Improving a Nanobody Against a Bacterial mRNA Interferase, One Trial at a Time

The target is a bacterial mRNA interferase, an enzyme that cuts messenger RNA. The binder is a nanobody, a single antibody domain that reaches its target mainly through three loops, CDR1, CDR2 and CDR3.

Target sequence: MVTRGDIYLADLSPVRGHEQGGLRPVLVIQNDVGNEHSSTTIVAAITSRTKRRMPVHVTVSAEESGLPRDSIILLEQIRTIDKERLVKKLGRLAKERMEEVNRALQRSLDLP

Starting binder sequence: QVQLVESGGGSVQAGGSLRLSCAASGYTESILWIAWFRQAPGKGDERVAVIFKGIDFTNYADSVKGRFTISQDNAKNTVYLQMNSLKPEDTALYYCASDDDWSINGPDMNWGQGTQVTVSS

Predicted complex (target, then binder):
Amino acid sequence: MVTRGDIYLADLSPVRGHEQGGLRPVLVIQNDVGNEHSSTTIVAAITSRTKRRMPVHVTVSAEESGLPRDSIILLEQIRTIDKERLVKKLGRLAKERMEEVNRALQRSLDLP
Amino acid sequence: QVQLVESGGGSVQAGGSLRLSCAASGYTESILWIAWFRQAPGKGDERVAVIFKGIDFTNYADSVKGRFTISQDNAKNTVYLQMNSLKPEDTALYYCASDDDWSINGPDMNWGQGTQVTVSS
């Protein structure tokens, strides 16, 4: 079962413009009621490239994420995808790190 | 810097097999994945197969599933593409690419020069 906080390798093709595409890791951010009952989920893209620090980005270590390299979660790059695009579970973030993700999402979406 | 050198191309009759090699050198620690692409005459690039470093995962284009197998020998820094049951449609320039980022379509990918595969009917 796909759950919020899971990190998966996903196939995000095709893409347009500056969207992050191709085979890449993603963080599941949809609530688990939706994850259980829908054919779709909502994900944030993950990159290994160094970026300038932004409130909408959360850095994660390889050890905590299950990724082979330290990475950055991009909470401005969120997308609804069919769960069939999720090809392999790579890891899972701890609840404390998901609190940082929640704050980054609030900033990204201009929520109180 | 990473350099990629392909070998193993050639001419073969339909139904035959070839094994391509992609030898990596230089700063190979930076490699997150190696992928095989092909460019057939009059067509754009097609991603044929990908293998990730540090993840037990491979992926194939639908057109080659069940016929092609990607594998790696980390001791030799070499990735292989075993191509079985070849068809004339598989005729193309085959090349490998790599990057230190997850995006396979990134503008800064390292590219090999390519090796020609020709499949005659």

Residues are numbered sequentially along each chain as shown. The structures and the binding effects described here were all computed, and none has been measured.

The surface covered by the binder mixes greasy and charged ground. Target residues Leu9, Leu23, Val87 and Leu90 offer a hydrophobic area, and Leu67 and Pro68 add more at a neighbouring loop. Around them stand the positively charged Arg24, Arg49, Arg69 and Lys88, with the polar Thr47 and Ser48 between. In the starting model, binder residues Phe52, Ile55 and Phe57 of CDR2 covered much of the greasy area. Asp99, Asp100 and Asp101 of CDR3 faced target Arg49, and Trp102 lay across Pro25, Thr47, Ser48 and Pro68. Leu32 of CDR1 rested on target Arg69.

Each trial below was built on the running best and compared with it.

1. The first mutation was Asn59Val, in CDR2. Asn59 had packed against target Leu23. The modelled interface was essentially unchanged, and the starting design remained the running best. Val59 kept the contact with Leu23, while binder Arg47 gained a salt bridge with target Asp11. Valine probably just replaced one modest contact with a similar one; why the added salt bridge brought no gain is not clear from the contacts.

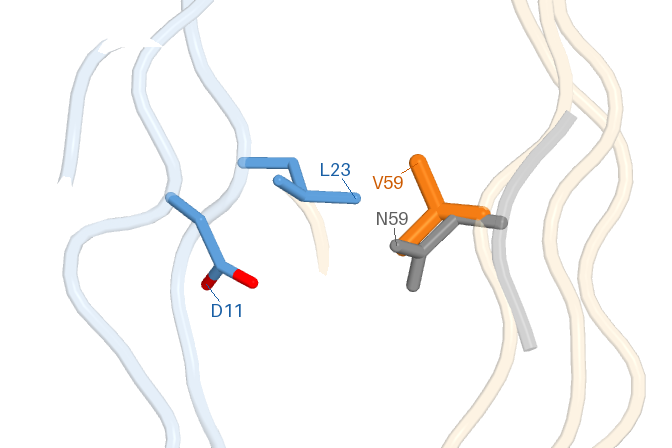
Asn59Val with target residues Asp11 and Leu23; the old side chain is gray, the new one orange and the target's residues blue. Dashes in these pictures mark polar contacts in a single prediction; the discussion ignores those that don't recur across predictions.

2. The second trial paired Asp101Asn/Ile104Leu, both in CDR3. Asp101 had hydrogen-bonded to target Thr47 and Ser48 and formed a salt bridge with Arg49; Ile104 had packed against Leu23. The modelled interface again held level, so the running best stayed put. Asn101 kept the hydrogen bonds to Thr47 and Ser48 but lost the salt bridge, and Leu104 made only slight contact with Leu23. The surviving hydrogen bonds may have softened the loss of charge.

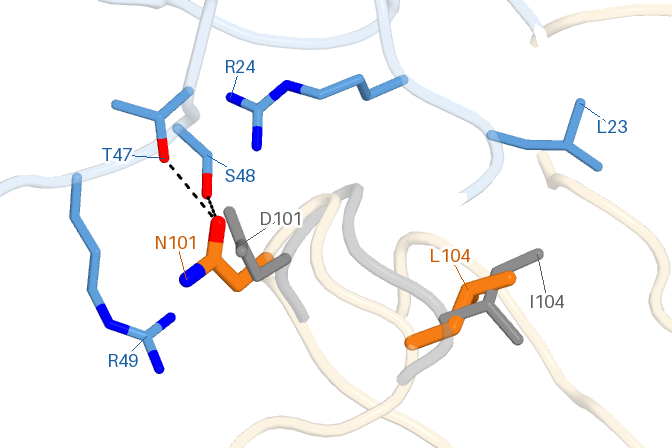
Asp101Asn and Ile104Leu with target residues Leu23, Arg24, Thr47, Ser48 and Arg49.

3. Next came Trp102Tyr, at the CDR3 residue that had spread over target Arg24, Pro25, Thr47, Ser48, Leu67 and Pro68. The modelled interface improved, and this variant became the running best. Tyr102 still packed against most of those residues, reached Ile46, and added a hydrogen bond to target Ser71. A likely reason is that tyrosine keeps an aromatic ring while bringing a polar hydroxyl to a partly polar site.

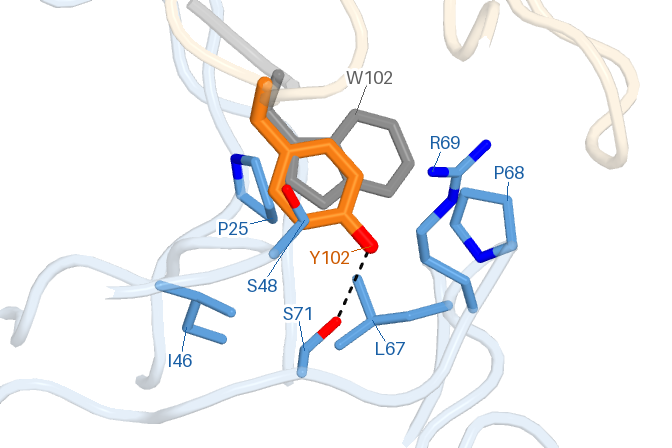
Trp102Tyr with target residues Pro25, Ile46, Ser48, Leu67, Pro68, Arg69 and Ser71.

4. This trial combined Leu32Thr/Asp56Trp/Asn105Tyr, one mutation in each CDR. Leu32 had packed against target Pro68 and Arg69, Asp56 had made a hydrogen bond to Lys88 through its backbone, and Asn105 had lightly met Gln20. The modelled interface deteriorated sharply, and the running best was kept. The variant's placement on the target was too uncertain for its new contacts to be read. Losing the greasy Leu32 may have hurt, but the three mutations cannot be separated.

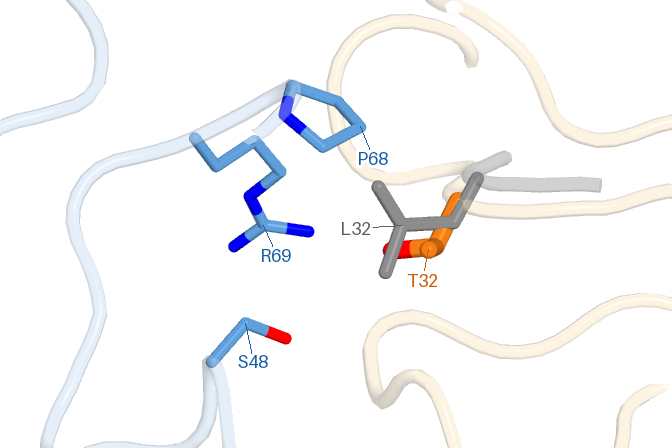
Leu32Thr with target residues Ser48, Pro68 and Arg69.

5. Three CDR3 mutations followed: Asp101Tyr/Tyr102Trp/Pro107Leu. Asp101 had hydrogen-bonded to target Thr47 and Ser48, Tyr102 had packed around Pro25 and Pro68 and bonded to Ser71, and Pro107 had no lasting contact. The modelled interface came out about even, and the running best was unchanged. The binder settled differently: Tyr101 now packed against target Pro68 and Arg69, Trp102 moved to Arg49, and binder Trp33 picked up contacts with Gly22 and Leu23. These new contacts may have offset the lost ones, so the result says little about any single position.

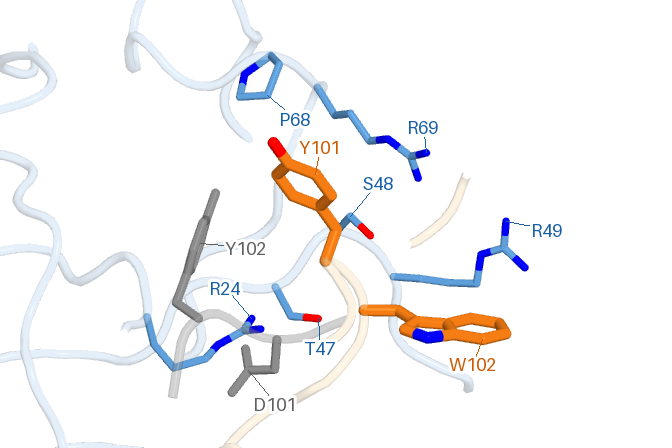
Asp101Tyr and Tyr102Trp, with the old binder laid onto the new pose, and target residues Arg24, Thr47, Ser48, Arg49, Pro68 and Arg69.

6. Gly106Pro was then tested alone in CDR3, at a residue without a lasting target contact. The modelled interface showed no real change, and the running best stood. Pro106 did not gain a lasting contact either, which fits the flat result.

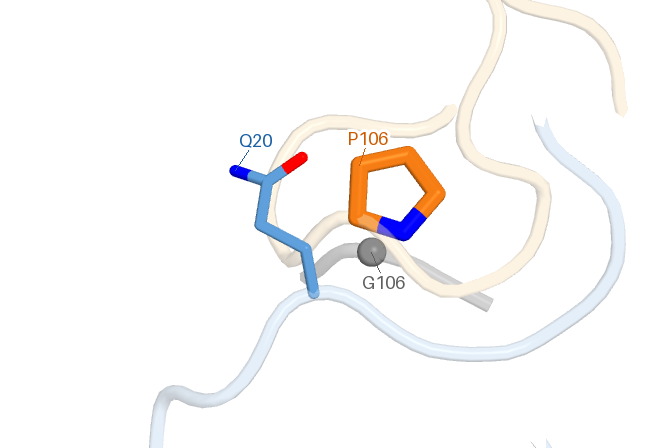
Gly106Pro with target residue Gln20.

7. The next combination was Phe57Ser/Ile104Leu/Pro107Phe. Phe57, in CDR2, had packed against target Leu9, Val87 and Lys88; Ile104 had packed against Leu23; Pro107 had no lasting contact. The modelled interface deteriorated severely, leaving the running best in place. The new arrangement could not be modelled reliably, so its contacts are unknown. Swapping a large aromatic for small, polar serine on greasy ground is a plausible cause, though Phe107 might also have contributed.

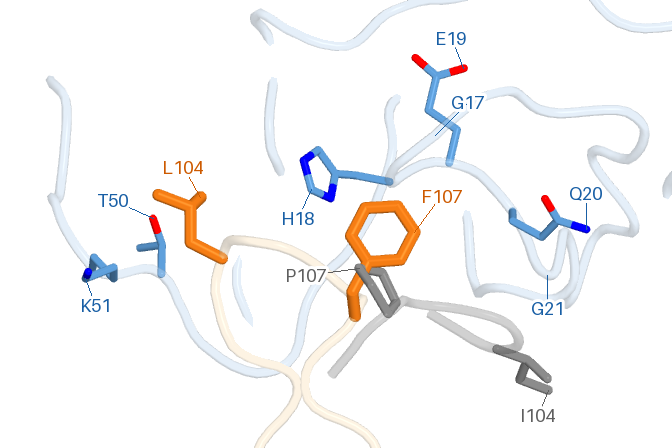
Ile104Leu and Pro107Phe, with the variant laid onto the earlier design's pose, and target residues Gly17, His18, Glu19, Gln20, Gly21, Thr50 and Lys51.

8. Asn59Gln/Ile104Thr/Gly106Pro were introduced together. Asn59 and Ile104 had each packed against target Leu23, and Gly106 had touched nothing consistently. The modelled interface improved, and the triple mutant became the running best. Gln59 kept Leu23 and added a hydrogen bond to target Asp11, while Thr104 hydrogen-bonded to the backbone of Leu23 through both its side chain and its own backbone. These added polar contacts probably helped. Pro106 had been neutral alone, but the shares of the other two remain unresolved.

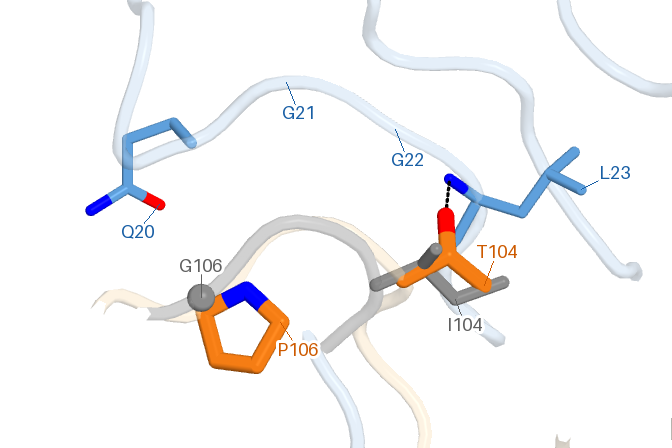
Ile104Thr and Gly106Pro with target residues Gln20, Gly21, Gly22 and Leu23.

9. This trial joined Leu32Tyr/Gln59Tyr/Asp100Phe. Leu32 had packed against target Pro68 and Arg69, Gln59 had held Asp11 and Leu23, and Asp100 had formed a salt bridge with Arg49 and a backbone hydrogen bond to Ser48. The modelled interface deteriorated drastically, and the running best was retained. The pose moved. Tyr32 and Tyr59 still packed against the target, but the bond to Asp11 was gone and Phe100 had no lasting contact. Losing polar partners for Asp11 and Arg49 may explain part of the drop; no one mutation can be blamed.

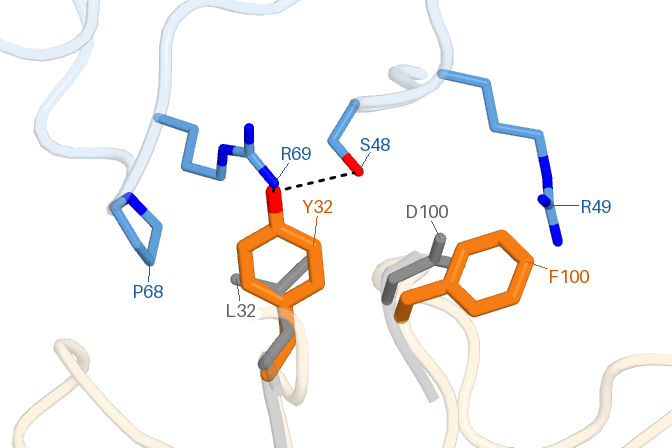
Leu32Tyr and Asp100Phe with target residues Ser48, Arg49, Pro68 and Arg69.

10. Ile31Val was a single mutation in CDR1, where Ile31 had only grazed target Arg69. The modelled interface stayed about where it was, as did the running best. Val31 grazed the same residue, and two similar greasy side chains at the edge would be expected to behave alike.

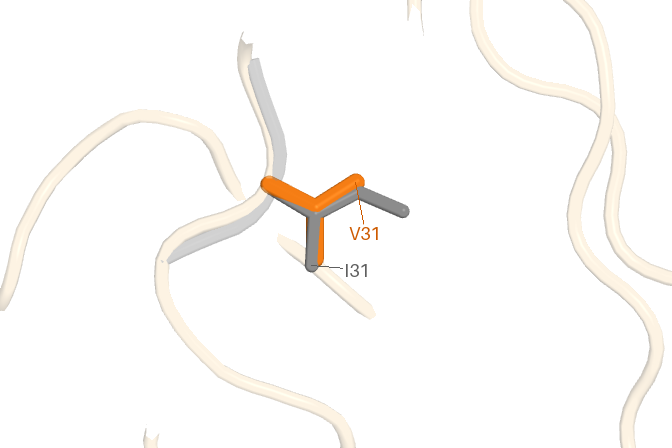
Ile31Val, with no target residue close enough to be drawn.

11. Phe52Met/Gln59Asn changed two CDR2 residues. Phe52 had packed against target Leu9 and Leu23; Gln59 had packed against Leu23 and hydrogen-bonded to Asp11. The modelled interface deteriorated, so the running best was not replaced. Met52 kept Leu9 but lost Leu23, and Asn59 kept Leu23 but lost Asp11. Reduced packing and the missing hydrogen bond may both have counted, in unknown proportion.

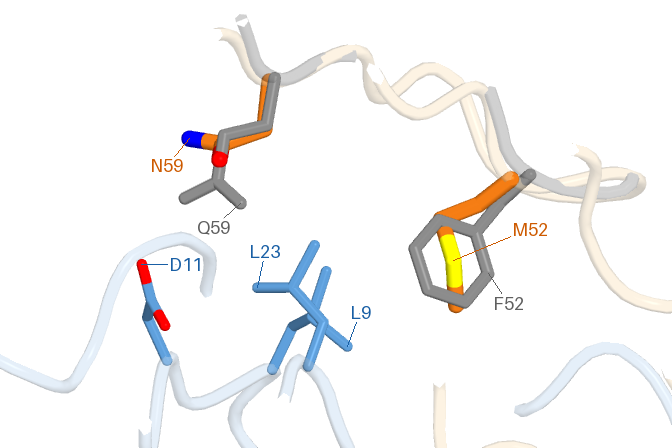
Phe52Met and Gln59Asn with target residues Leu9, Asp11 and Leu23.

12. Asp101Met was tested alone in CDR3. Asp101 had hydrogen-bonded to target Thr47 and Ser48 and packed against Thr47 and Arg49. The modelled interface deteriorated heavily, and the running best held. The pose shifted, and Met101 had only slight contact with Ser48, Arg49 and Arg69. Methionine cannot replace aspartate's charge or its side-chain hydrogen bonds, a likely reason for the loss; asparagine, which kept such bonds, had been tolerated earlier.

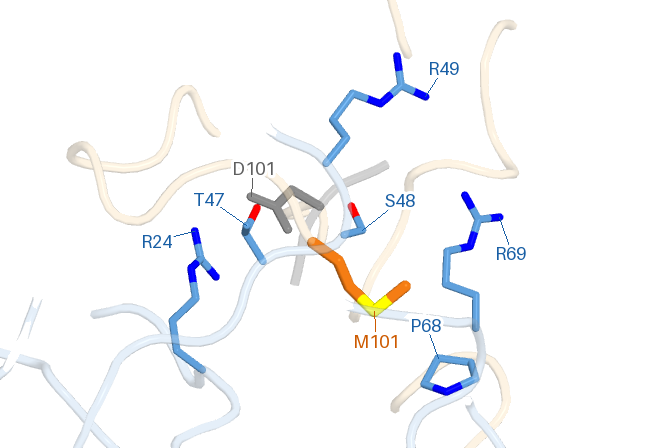
Asp101Met with target residues Arg24, Thr47, Ser48, Arg49, Pro68 and Arg69.

13. Ile31Val/Val50Leu/Gly54Tyr came next. All three original residues had been peripheral: Ile31 near target Arg69, Val50 near Leu23 and Gly54 near Pro68. The modelled interface improved, and the combination became the running best. Tyr54 now packed against Pro68, whereas Val31 and Leu50 remained marginal. The new aromatic contact is the likeliest source of the gain, since Val31 had been neutral alone, but Leu50 was never isolated.

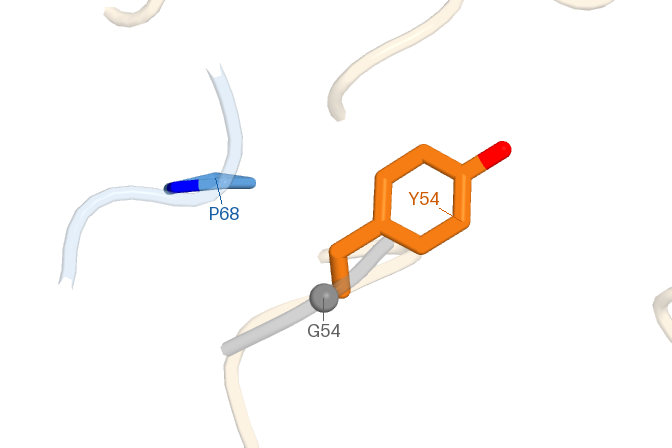
Gly54Tyr with target residue Pro68.

14. Leu32Phe was a single mutation in CDR1, where Leu32 had packed against target Arg69. The modelled interface deteriorated strongly, and the running best remained. Phe32 packed against both Ser48 and Arg69, yet elsewhere Gln59 lost its hydrogen bond to Asp11 and Asp100 lost its backbone bond to Arg69. The bulkier ring may have disturbed its surroundings, costing more than its own contacts returned.

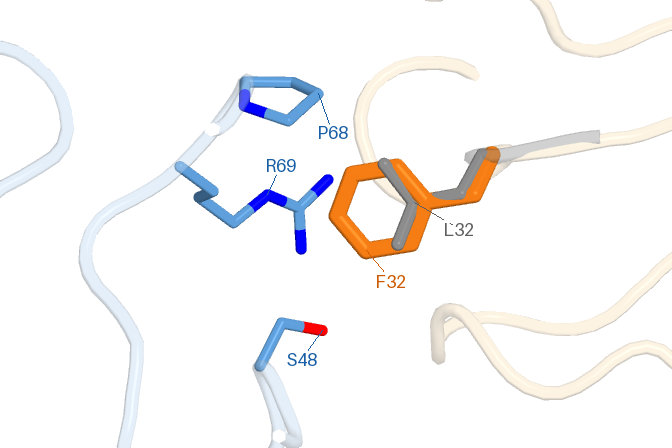
Leu32Phe with target residues Ser48, Pro68 and Arg69.

15. Asp100His/Ser103Tyr altered two CDR3 residues. Asp100 had formed a salt bridge with target Arg49 and backbone hydrogen bonds to Ser48 and Arg69; Ser103 had packed against Arg24. The modelled interface improved, and the pair entered the running best. His100 kept the backbone bonds and both hydrogen-bonded to and packed against Arg49, while Tyr103 covered Gly22 as well as Arg24. The larger aromatic surfaces probably helped, though the two contributions were not separated.

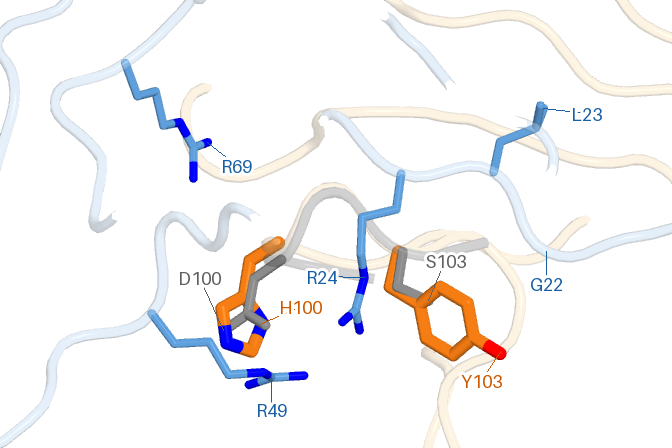
Asp100His and Ser103Tyr with target residues Gly22, Leu23, Arg24, Arg49 and Arg69.

16. The last trial combined Phe57Val/Asp101Gln/Tyr103Ala. Phe57 had packed against target Leu9, Leu23 and Val87; Asp101 had bonded to Thr47, Ser48 and Arg49; Tyr103 had covered Gly22 and Arg24. The modelled interface deteriorated greatly, and the running best was unchanged. No dependable placement emerged from which to read new contacts. Less aromatic surface and a lost negative charge are plausible causes, but they cannot be told apart.

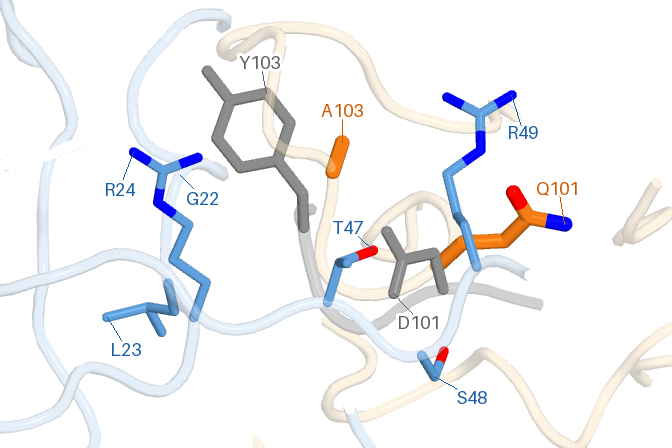
Asp101Gln and Tyr103Ala with target residues Gly22, Leu23, Arg24, Thr47, Ser48 and Arg49.

The overall best was therefore the design from trial 15, predicted to be far better than the start. It carries Ile31Val, Val50Leu, Gly54Tyr, Asn59Gln, Asp100His, Trp102Tyr, Ser103Tyr, Ile104Thr and Gly106Pro.

Final binder sequence: QVQLVESGGGSVQAGGSLRLSCAASGYTESVLWIAWFRQAPGKGDERVALIFKYIDFTQYADSVKGRFTISQDNAKNTVYLQMNSLKPEDTALYYCASDHDYYTNPPDMNWGQGTQVTVSS

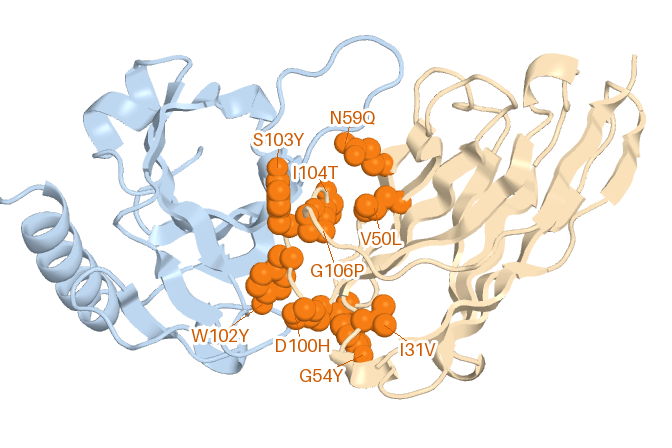
The whole final complex, with the target pale blue, the binder pale orange and the side chains that differ from the start shown as orange spheres.

What this target wants from a binder

For the greasy area around target Leu9, Leu23 and Val87, the predictions favor aromatic residues at binder positions 52 and 57; every smaller replacement there came with a loss, though always in company. Position 59 seems to suit glutamine, which can meet both Leu23 and Asp11. Tyrosine at 54 is a promising cover for Pro68.

In CDR1, the predictions favor keeping Leu32. Phenylalanine failed there alone, and threonine and tyrosine failed in combinations.

In CDR3, position 101 appears to need a side chain that can hydrogen-bond to Thr47 and Ser48. Aspartate is the safest choice, asparagine was tolerated in an early background, and methionine is best avoided. Tyrosine at 102 has the clearest support, having improved the prediction alone. Histidine at 100, tyrosine at 103 and threonine at 104 are favored more tentatively, since each arrived with other mutations. Positions 31 and 106 matter little by themselves.

Overall, the predictions favor aromatic packing on the greasy ground, paired with polar or negatively charged groups facing Arg49 and its neighbours. They warn against trading those groups for purely greasy ones, and against assuming that a bigger side chain with more contacts of its own will help.